Student: The target is a DUF736 domain-containing protein with this sequence: MATIGTFKKTGDEFKGSITTLSVQAKNVRLVPETNSSSDKAPSHRLYVGDAEIGAAWKNAGNGDKRPTYSVKLDDPSFTAPVHALLVERQDGDFDLIWTRPAKRRGR

The starting design is a 77-residue minibinder: MTIEEAFEKLEEYAEEYVFEYETEESEYLARKYMEAMALYMWAEEDRDNEEARKEYLEFMEELLEEMEEFIEELENQ

Structure prediction before any mutation:
């Protein structure tokens, strides 16, 4: 697993950055969806400037752990969407965590 | 079934089936898989907490059933 971004929550909005070898996006925003009528609709959409780069869904709950969001990044330059997890740290800021698919777990 | 075994199976299903589609159902399952990843990460923190680990495993086992149903539906198309 790798942390590929860091975000700060202000109100219902998140602001932060995403950094990988090929992506260095500053001023990434997760903007609350104003008309979210189902649990299958995203809770937030992600932007850099006016470009929508993905969406996030608030996870329903997992005992008494801190909130998490499932994030999908999708940009025309990607060969496939990137799936990540947004997780609250103990200090209240959030990490965006990416993982490599199953192949690398095996020994 | 252990948490590790359950999560490894979830990874296999996600990589081979769920992430290969962009339907409403496959996207729902992808989101649930990311939620399972959070539980897998917390399982290390909760190695001495049997109640929490039981809840994590139950979540993963339920998700395995949902993914298997999705895969079965794909095979019937």
């Amino acid at each position: 697993m790798a942390t590929i971004g860091t975000f700060k929550k202000t109100g219902d909005e998140f602001k932060g950055s995403i950094t990988t070898l090929s992506v260095q996006a500053k001023n990434v925003r997760l903007v609350p969806e104003t008309n979210s009528s189902s649990d299958k609709a995203p809770s937030h959409r992600l932007y850099v400037g006016d470009a929508e780069i993905g969406a996030a869904w608030k996870n329903a709950g997992n005992g008494d752990k801190r909130p998490t969001y499932s994030v999908k990044l999708d940009d025309p330059s990607f060969t496939a969407p990137v799936h990540a997890l947004l997780v609250e740290r103990q200090d209240g800021d959030f990490d965006l965590i990416w993982t490599r698919p199953a192949k690398r777990r095996g020994r | 079934m252990t948490i590790e075994e359950a999560f490894e199976k979830l990874e296999e299903y996600a990589e081979e089936y769920v992430f290969e589609y962009e339907t409403e159902e496959s996207e729902y399952l992808a989101r649930k898989y990311m939620e399972a990843m959070a539980l897998y990460m917390w399982a290390e923190e909760d190695r001495d907490n049997e109640e929490a680990r039981k809840e994590y495993l139950e979540f993963m086992e339920e998700l395995l059933e949902e993914m298997e149903e999705f895969i079965e539906e794909l095979e019937n198309q």

Where do they meet?

Tutor: Every structure and binding outcome here comes from computation, not measurement. The binder's second helix lies across the target's strands, with binder M34, M37, A38 and M41 covering a largely nonpolar patch around target L85 and I97. On either side, acidic binder residues pair with target K72 and K65. From the first helix, binder F19 rests against target H83.

Student: What does E55→S do in the binder's third helix?

Tutor: Predicted binding is essentially unchanged. The glutamate has no lasting contact with the target, and serine only grazes target N62, so there seems little to gain or lose. The starting design stays.

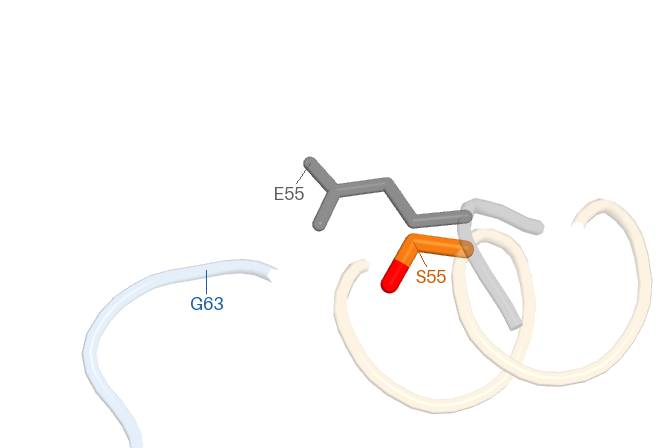
E55→S near target G63, with the old side chain in gray, the new one in orange and the target in blue. Each close-up shows one of several predicted models, with close polar atoms joined by dashes; the description keeps to bonds found in a majority of the models.

Student: And W42→F, in the second helix?

Tutor: This variant is predicted to bind better and becomes the best design so far. Tryptophan lies against target N62, K65 and T68; phenylalanine keeps K65 and T68 but exchanges N62 for R66. The smaller ring may fit better along the hydrocarbon stems of those basic loop residues.

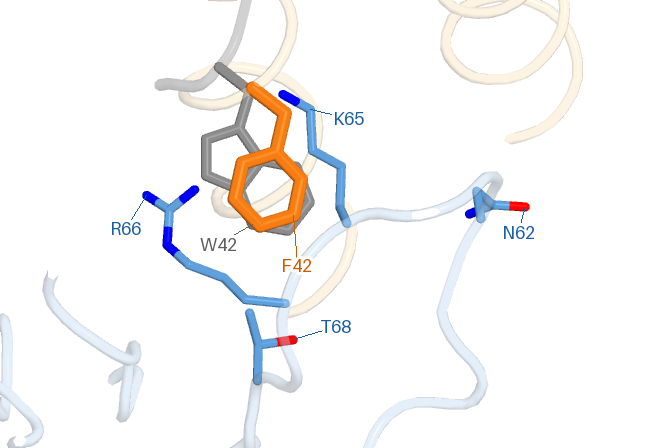
W42→F with target N62, K65, R66 and T68.

Student: What about F42→L at that same position?

Tutor: Predicted binding is greatly reduced, so F42 stays. Leucine gives up the ring's packing and merely brushes target N62, while binder E45 and D46 lose their salt bridges to target K65. A flat aromatic face probably helps hold this loop in place.

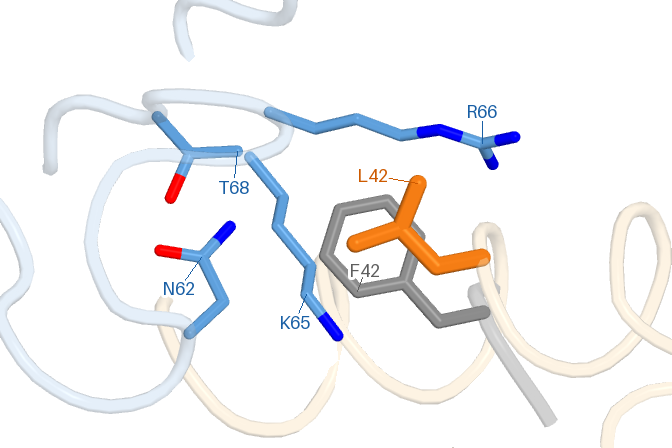
F42→L with target N62, K65, R66 and T68.

Student: How does E45→Y fare, at the end of that helix?

Tutor: It is predicted to bind worse, and E45 is kept. Glutamate forms salt bridges with target K65 and R66, whereas tyrosine only leans on R66. Binder F42 and D46 also lose hold of K65. Packing apparently cannot substitute for negative charge here.

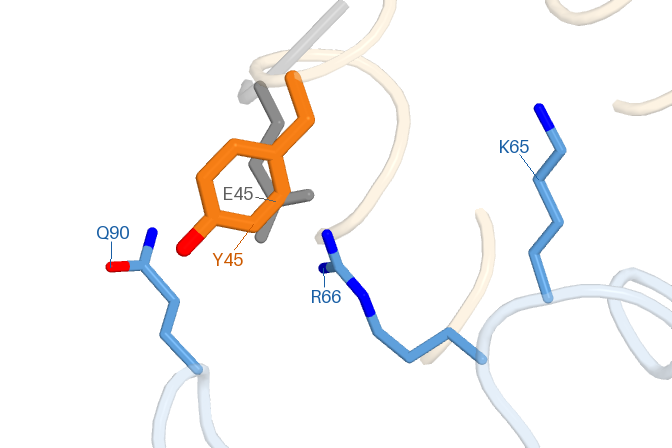
E45→Y with target K65, R66 and Q90.

Student: And the same replacement in the first helix, E15→Y?

Tutor: Predicted binding is improved, and Y15 is carried forward with F42. Glutamate rests against target P101 and A102. Tyrosine keeps the P101 contact and hydrogen-bonds to the backbone of target T99. Its ring plausibly suits the proline while positioning the hydroxyl for that bond. The gain comes despite binder E22 now lying near the similarly charged target D74.

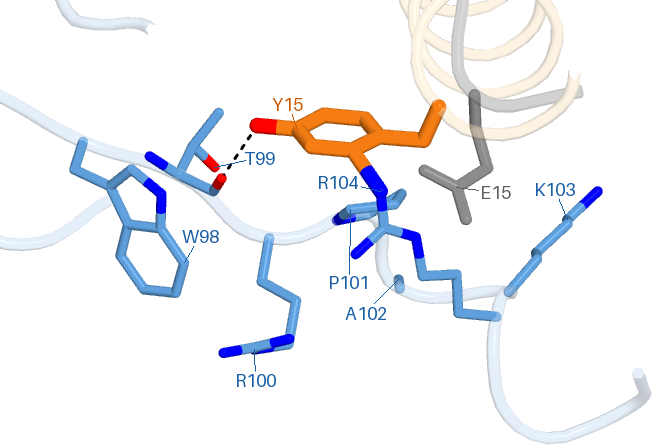
E15→Y with the target stretch from W98 to R104.

Student: What happens with M34→Y, in the middle of the second helix?

Tutor: That variant is predicted to bind far worse and is dropped. Tyrosine retains methionine's contacts with target S70, H83, A84 and L85, and even adds a hydrogen bond to the H83 backbone. The contacts don't explain the loss, though a bulky ring may crowd the strands.

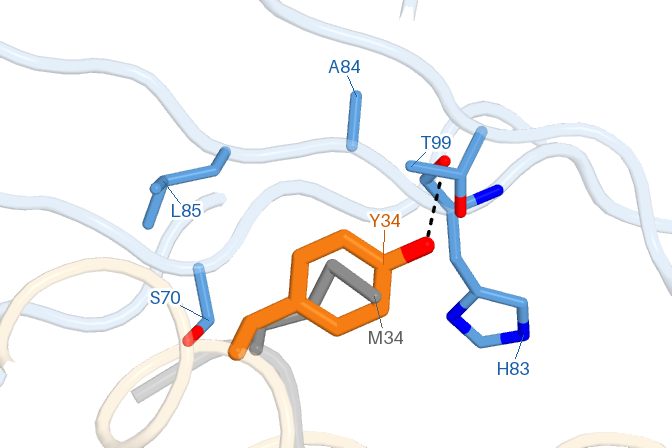
M34→Y with target S70, H83, A84, L85 and T99.

Student: What about F19→P, late in the first helix?

Tutor: Predicted binding is reduced, so F19 remains. Proline loses the contact with target H83, and the binder shifts. Its first helix picks up contacts along target P101 to K103, but binder F42 and E45 let go of target K65. The missing ring, or proline's constraint on the backbone, could be responsible.

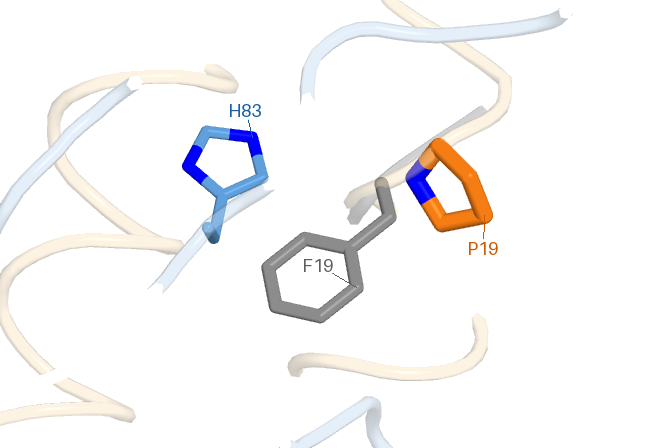
F19→P with target H83.

Student: And M34→P?

Tutor: It is predicted to bind better, making it the best design so far. Proline sits against target S70, A84 and L85, without methionine's reach to H83. Binder F7 now meets target M1, and binder E11 and Y33 hydrogen-bond to target T99, although binder R31 and Y56 lose some packing. Proline often disrupts helices, but here its compact ring may let the binder settle more favorably, consistent with tyrosine being too large.

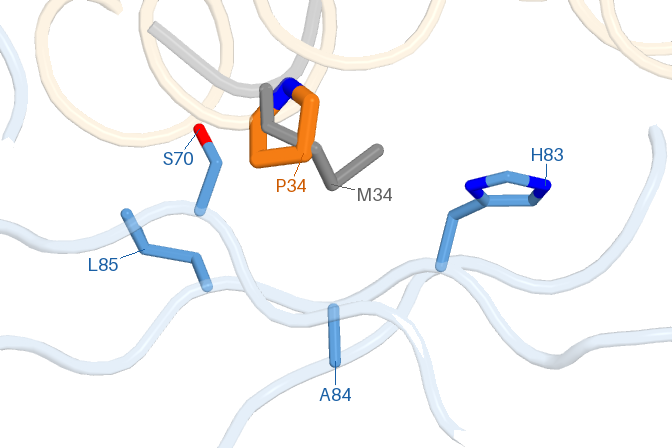
M34→P with target S70, H83, A84 and L85.

Student: What does Y21→E do, in the loop after the first helix?

Tutor: Predicted binding is sharply reduced, and Y21 stays. Neither residue makes steady contact with the target. Yet binder F7 leaves target M1, and binder E11 and Y15 lose hydrogen bonds to target T99, with E11 turning to target P101 and A102. The tyrosine may help position the first helix from within the binder.

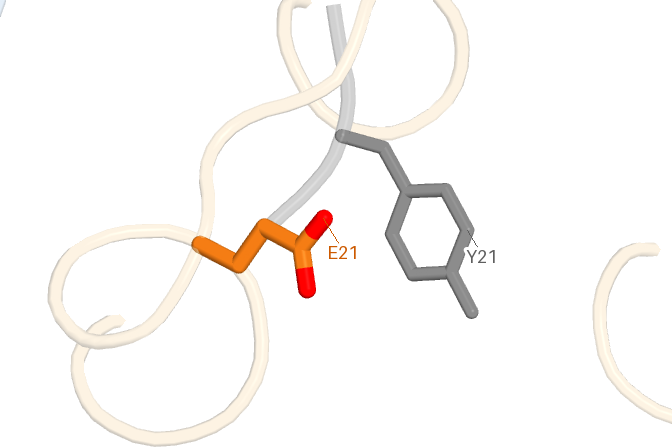
Y21→E, with the old binder laid onto the new pose and no target residue near enough to draw.

Student: How about E11→R, in the first helix?

Tutor: This replacement improves predicted binding and joins the best design so far. Glutamate's hydrogen bond to target T99 gives way to hydrogen bonds with the backbone of target R100 and P101, plus packing against A102. Arginine is long and donates hydrogen bonds, which likely suits the loop's carbonyl oxygens.

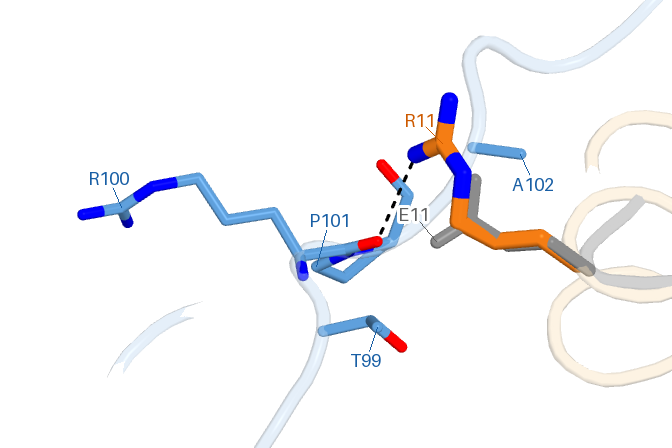
E11→R with target T99, R100, P101 and A102.

Student: What comes of F19→W?

Tutor: The variant is predicted to bind much worse and is set aside. Tryptophan still meets target H83 and also reaches P101, but binder Y15 loses a hydrogen bond to target T99. The larger ring may disturb its neighbor one helical turn away.

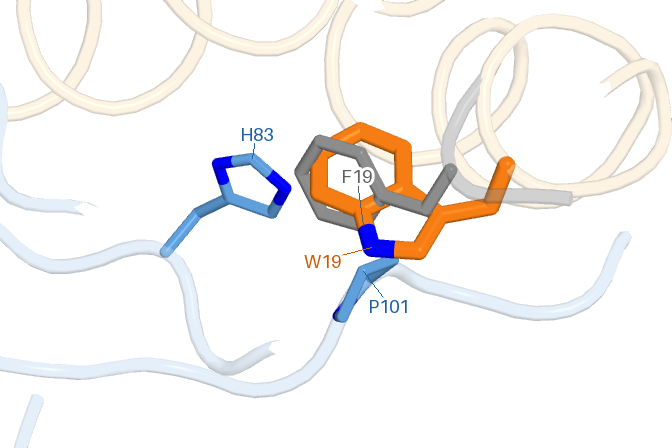
F19→W with target H83 and P101.

Student: And F19→V?

Tutor: Predicted binding is greatly reduced. Valine touches target P101 instead of H83. Binder R11 and Y15 gain contacts around target A102 and K103 but lose their hydrogen bonds to the P101 and T99 backbones, respectively. Phenylalanine stays; it seems sized to reach H83 without displacing its neighbors.

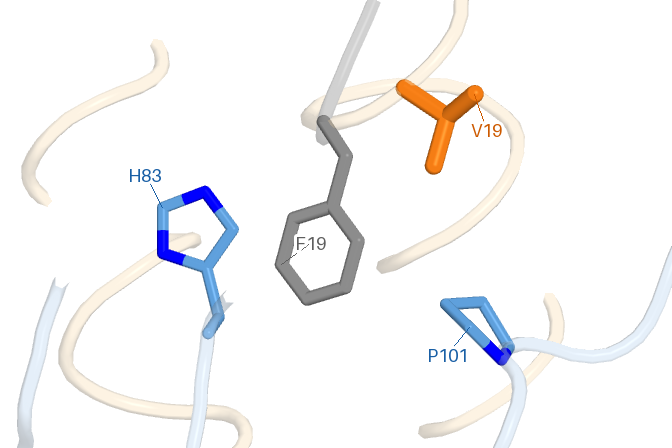
F19→V with target H83 and P101.

Student: What does F42→L do now that the binder carries R11, Y15 and P34?

Tutor: It is again predicted to bind worse, though by less than before. Leucine trades packing on target K65, R66 and T68 for a glancing touch of N62. Binder A38, M41 and E45 also lose contact with target T68, V87 and K65, respectively. F42 is kept, and appears to support this whole end of the interface.

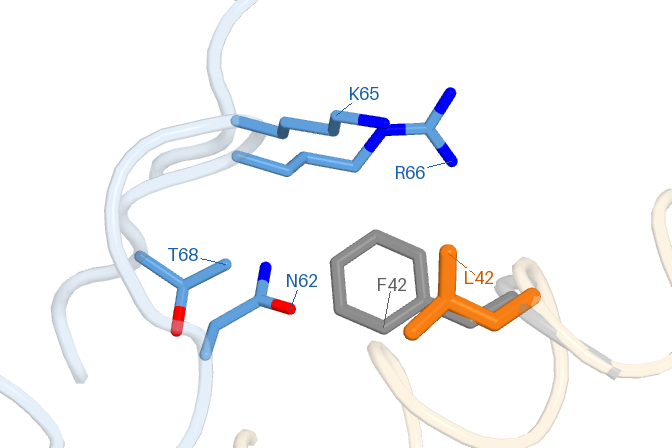
F42→L with target N62, K65, R66 and T68.

Student: What about Y15→H?

Tutor: Predicted binding is much reduced, so Y15 remains. Histidine still touches target P101 but loses tyrosine's packing on R100 and its hydrogen bonds to the T99 backbone and side chain. The shorter residue probably cannot span the distance.

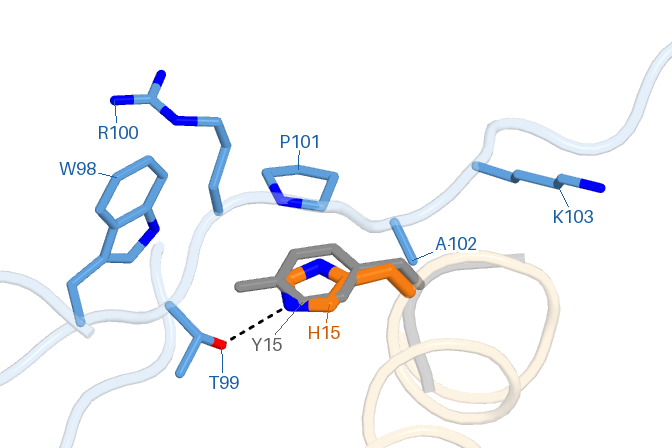
Y15→H with the target stretch from W98 to K103.

Student: And R31→L, in the second helix?

Tutor: It is predicted to bind about as well, and the design keeps R31. Both residues lie against target W57 and hydrogen-bond to target S70 through the backbone. Leucine presumably stands in for arginine's hydrocarbon stem, suggesting that the charge matters little.

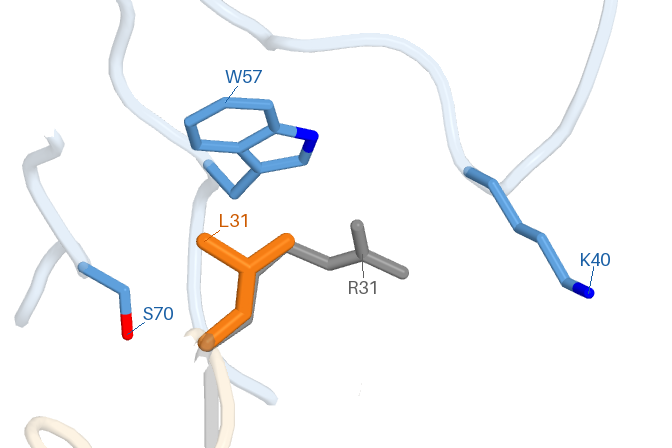
R31→L with target K40, W57 and S70.

Student: How does Y56→T fare, in the third helix?

Tutor: It is predicted to bind far worse, so Y56 stays. Tyrosine only skims target N62 and K65, and threonine has no lasting contact, a difference that hardly explains the drop. Farther away, binder F7, R11 and Y15 lose contacts at target T99 and P101, while binder E12 and Y15 gain others along target A102 to R104. An indirect effect through the binder's fold is plausible.

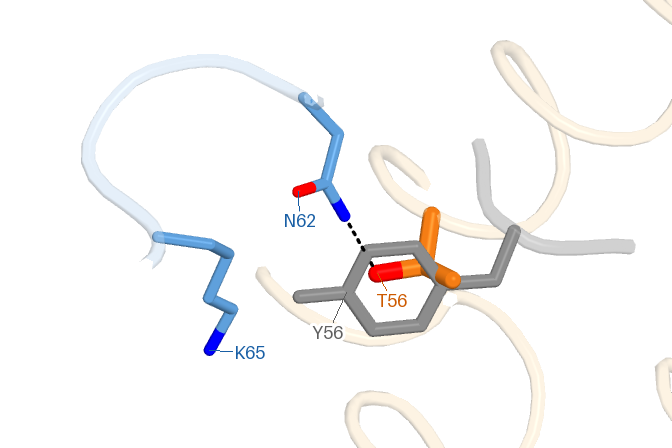
Y56→T with target N62 and K65.

Student: What about E16→R, in the first helix?

Tutor: Predicted binding is strongly reduced, and E16 is retained. Its salt bridge to target R107 is replaced by a positive charge close to target R104. Binder Y15 loses its hydrogen bonds to target T99, and binder R11 loses its bond to target P101, as both gain contacts at A102. Repulsion from the target's basic tail probably drives this rearrangement.

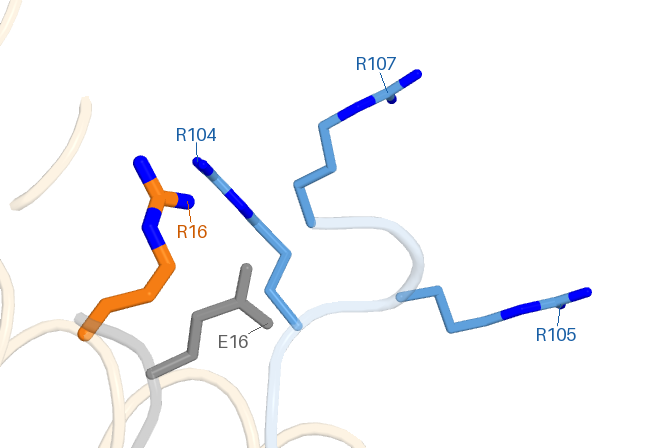
E16→R with target R104, R105 and R107.

Student: Which design comes out best overall?

Tutor: The one carrying E11→R + E15→Y + M34→P + W42→F. It is predicted to bind far better than the start, and its interface is modelled with confidence. Its sequence is: MTIEEAFEKLREYAYEYVFEYETEESEYLARKYPEAMALYMFAEEDRDNEEARKEYLEFMEELLEEMEEFIEELENQ

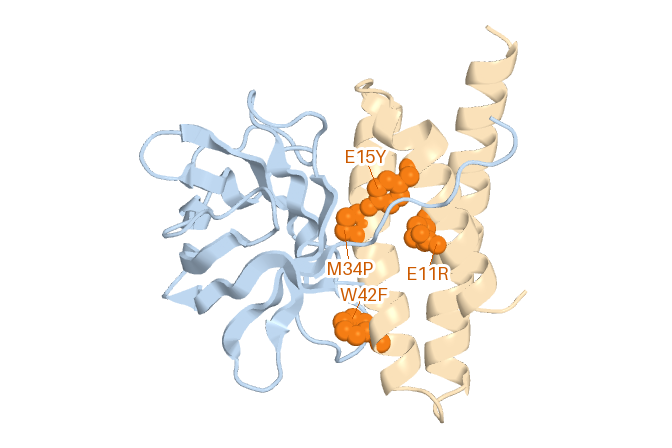
The final complex, with the target in pale blue, the binder in pale orange and the side chains changed from the start as orange spheres.

Student: So what does this target want from a binder?

Tutor: The predictions favor a helix lying closely across its strands, with compact proline at binder position 34 and nonpolar M37, A38 and M41 around target L85 and I97. At the target's K65 and R66 loop, they favor phenylalanine at binder position 42 beside an acidic residue at 45.

Along the binder's first helix, they favor arginine at 11 and tyrosine at 15 for hydrogen bonds to target T99 through P101, an acid at 16 facing the basic tail, and phenylalanine at 19 against target H83.

Binder position 31 tolerates leucine and 55 tolerates serine. The predictions argue against a bulky ring at 34, leucine at 42, a shorter ring at 15, resizing 19, or giving up the negative charge at 16 or 45. They also favor keeping binder Y21 and Y56, which seem to support the interface while hardly meeting the target themselves.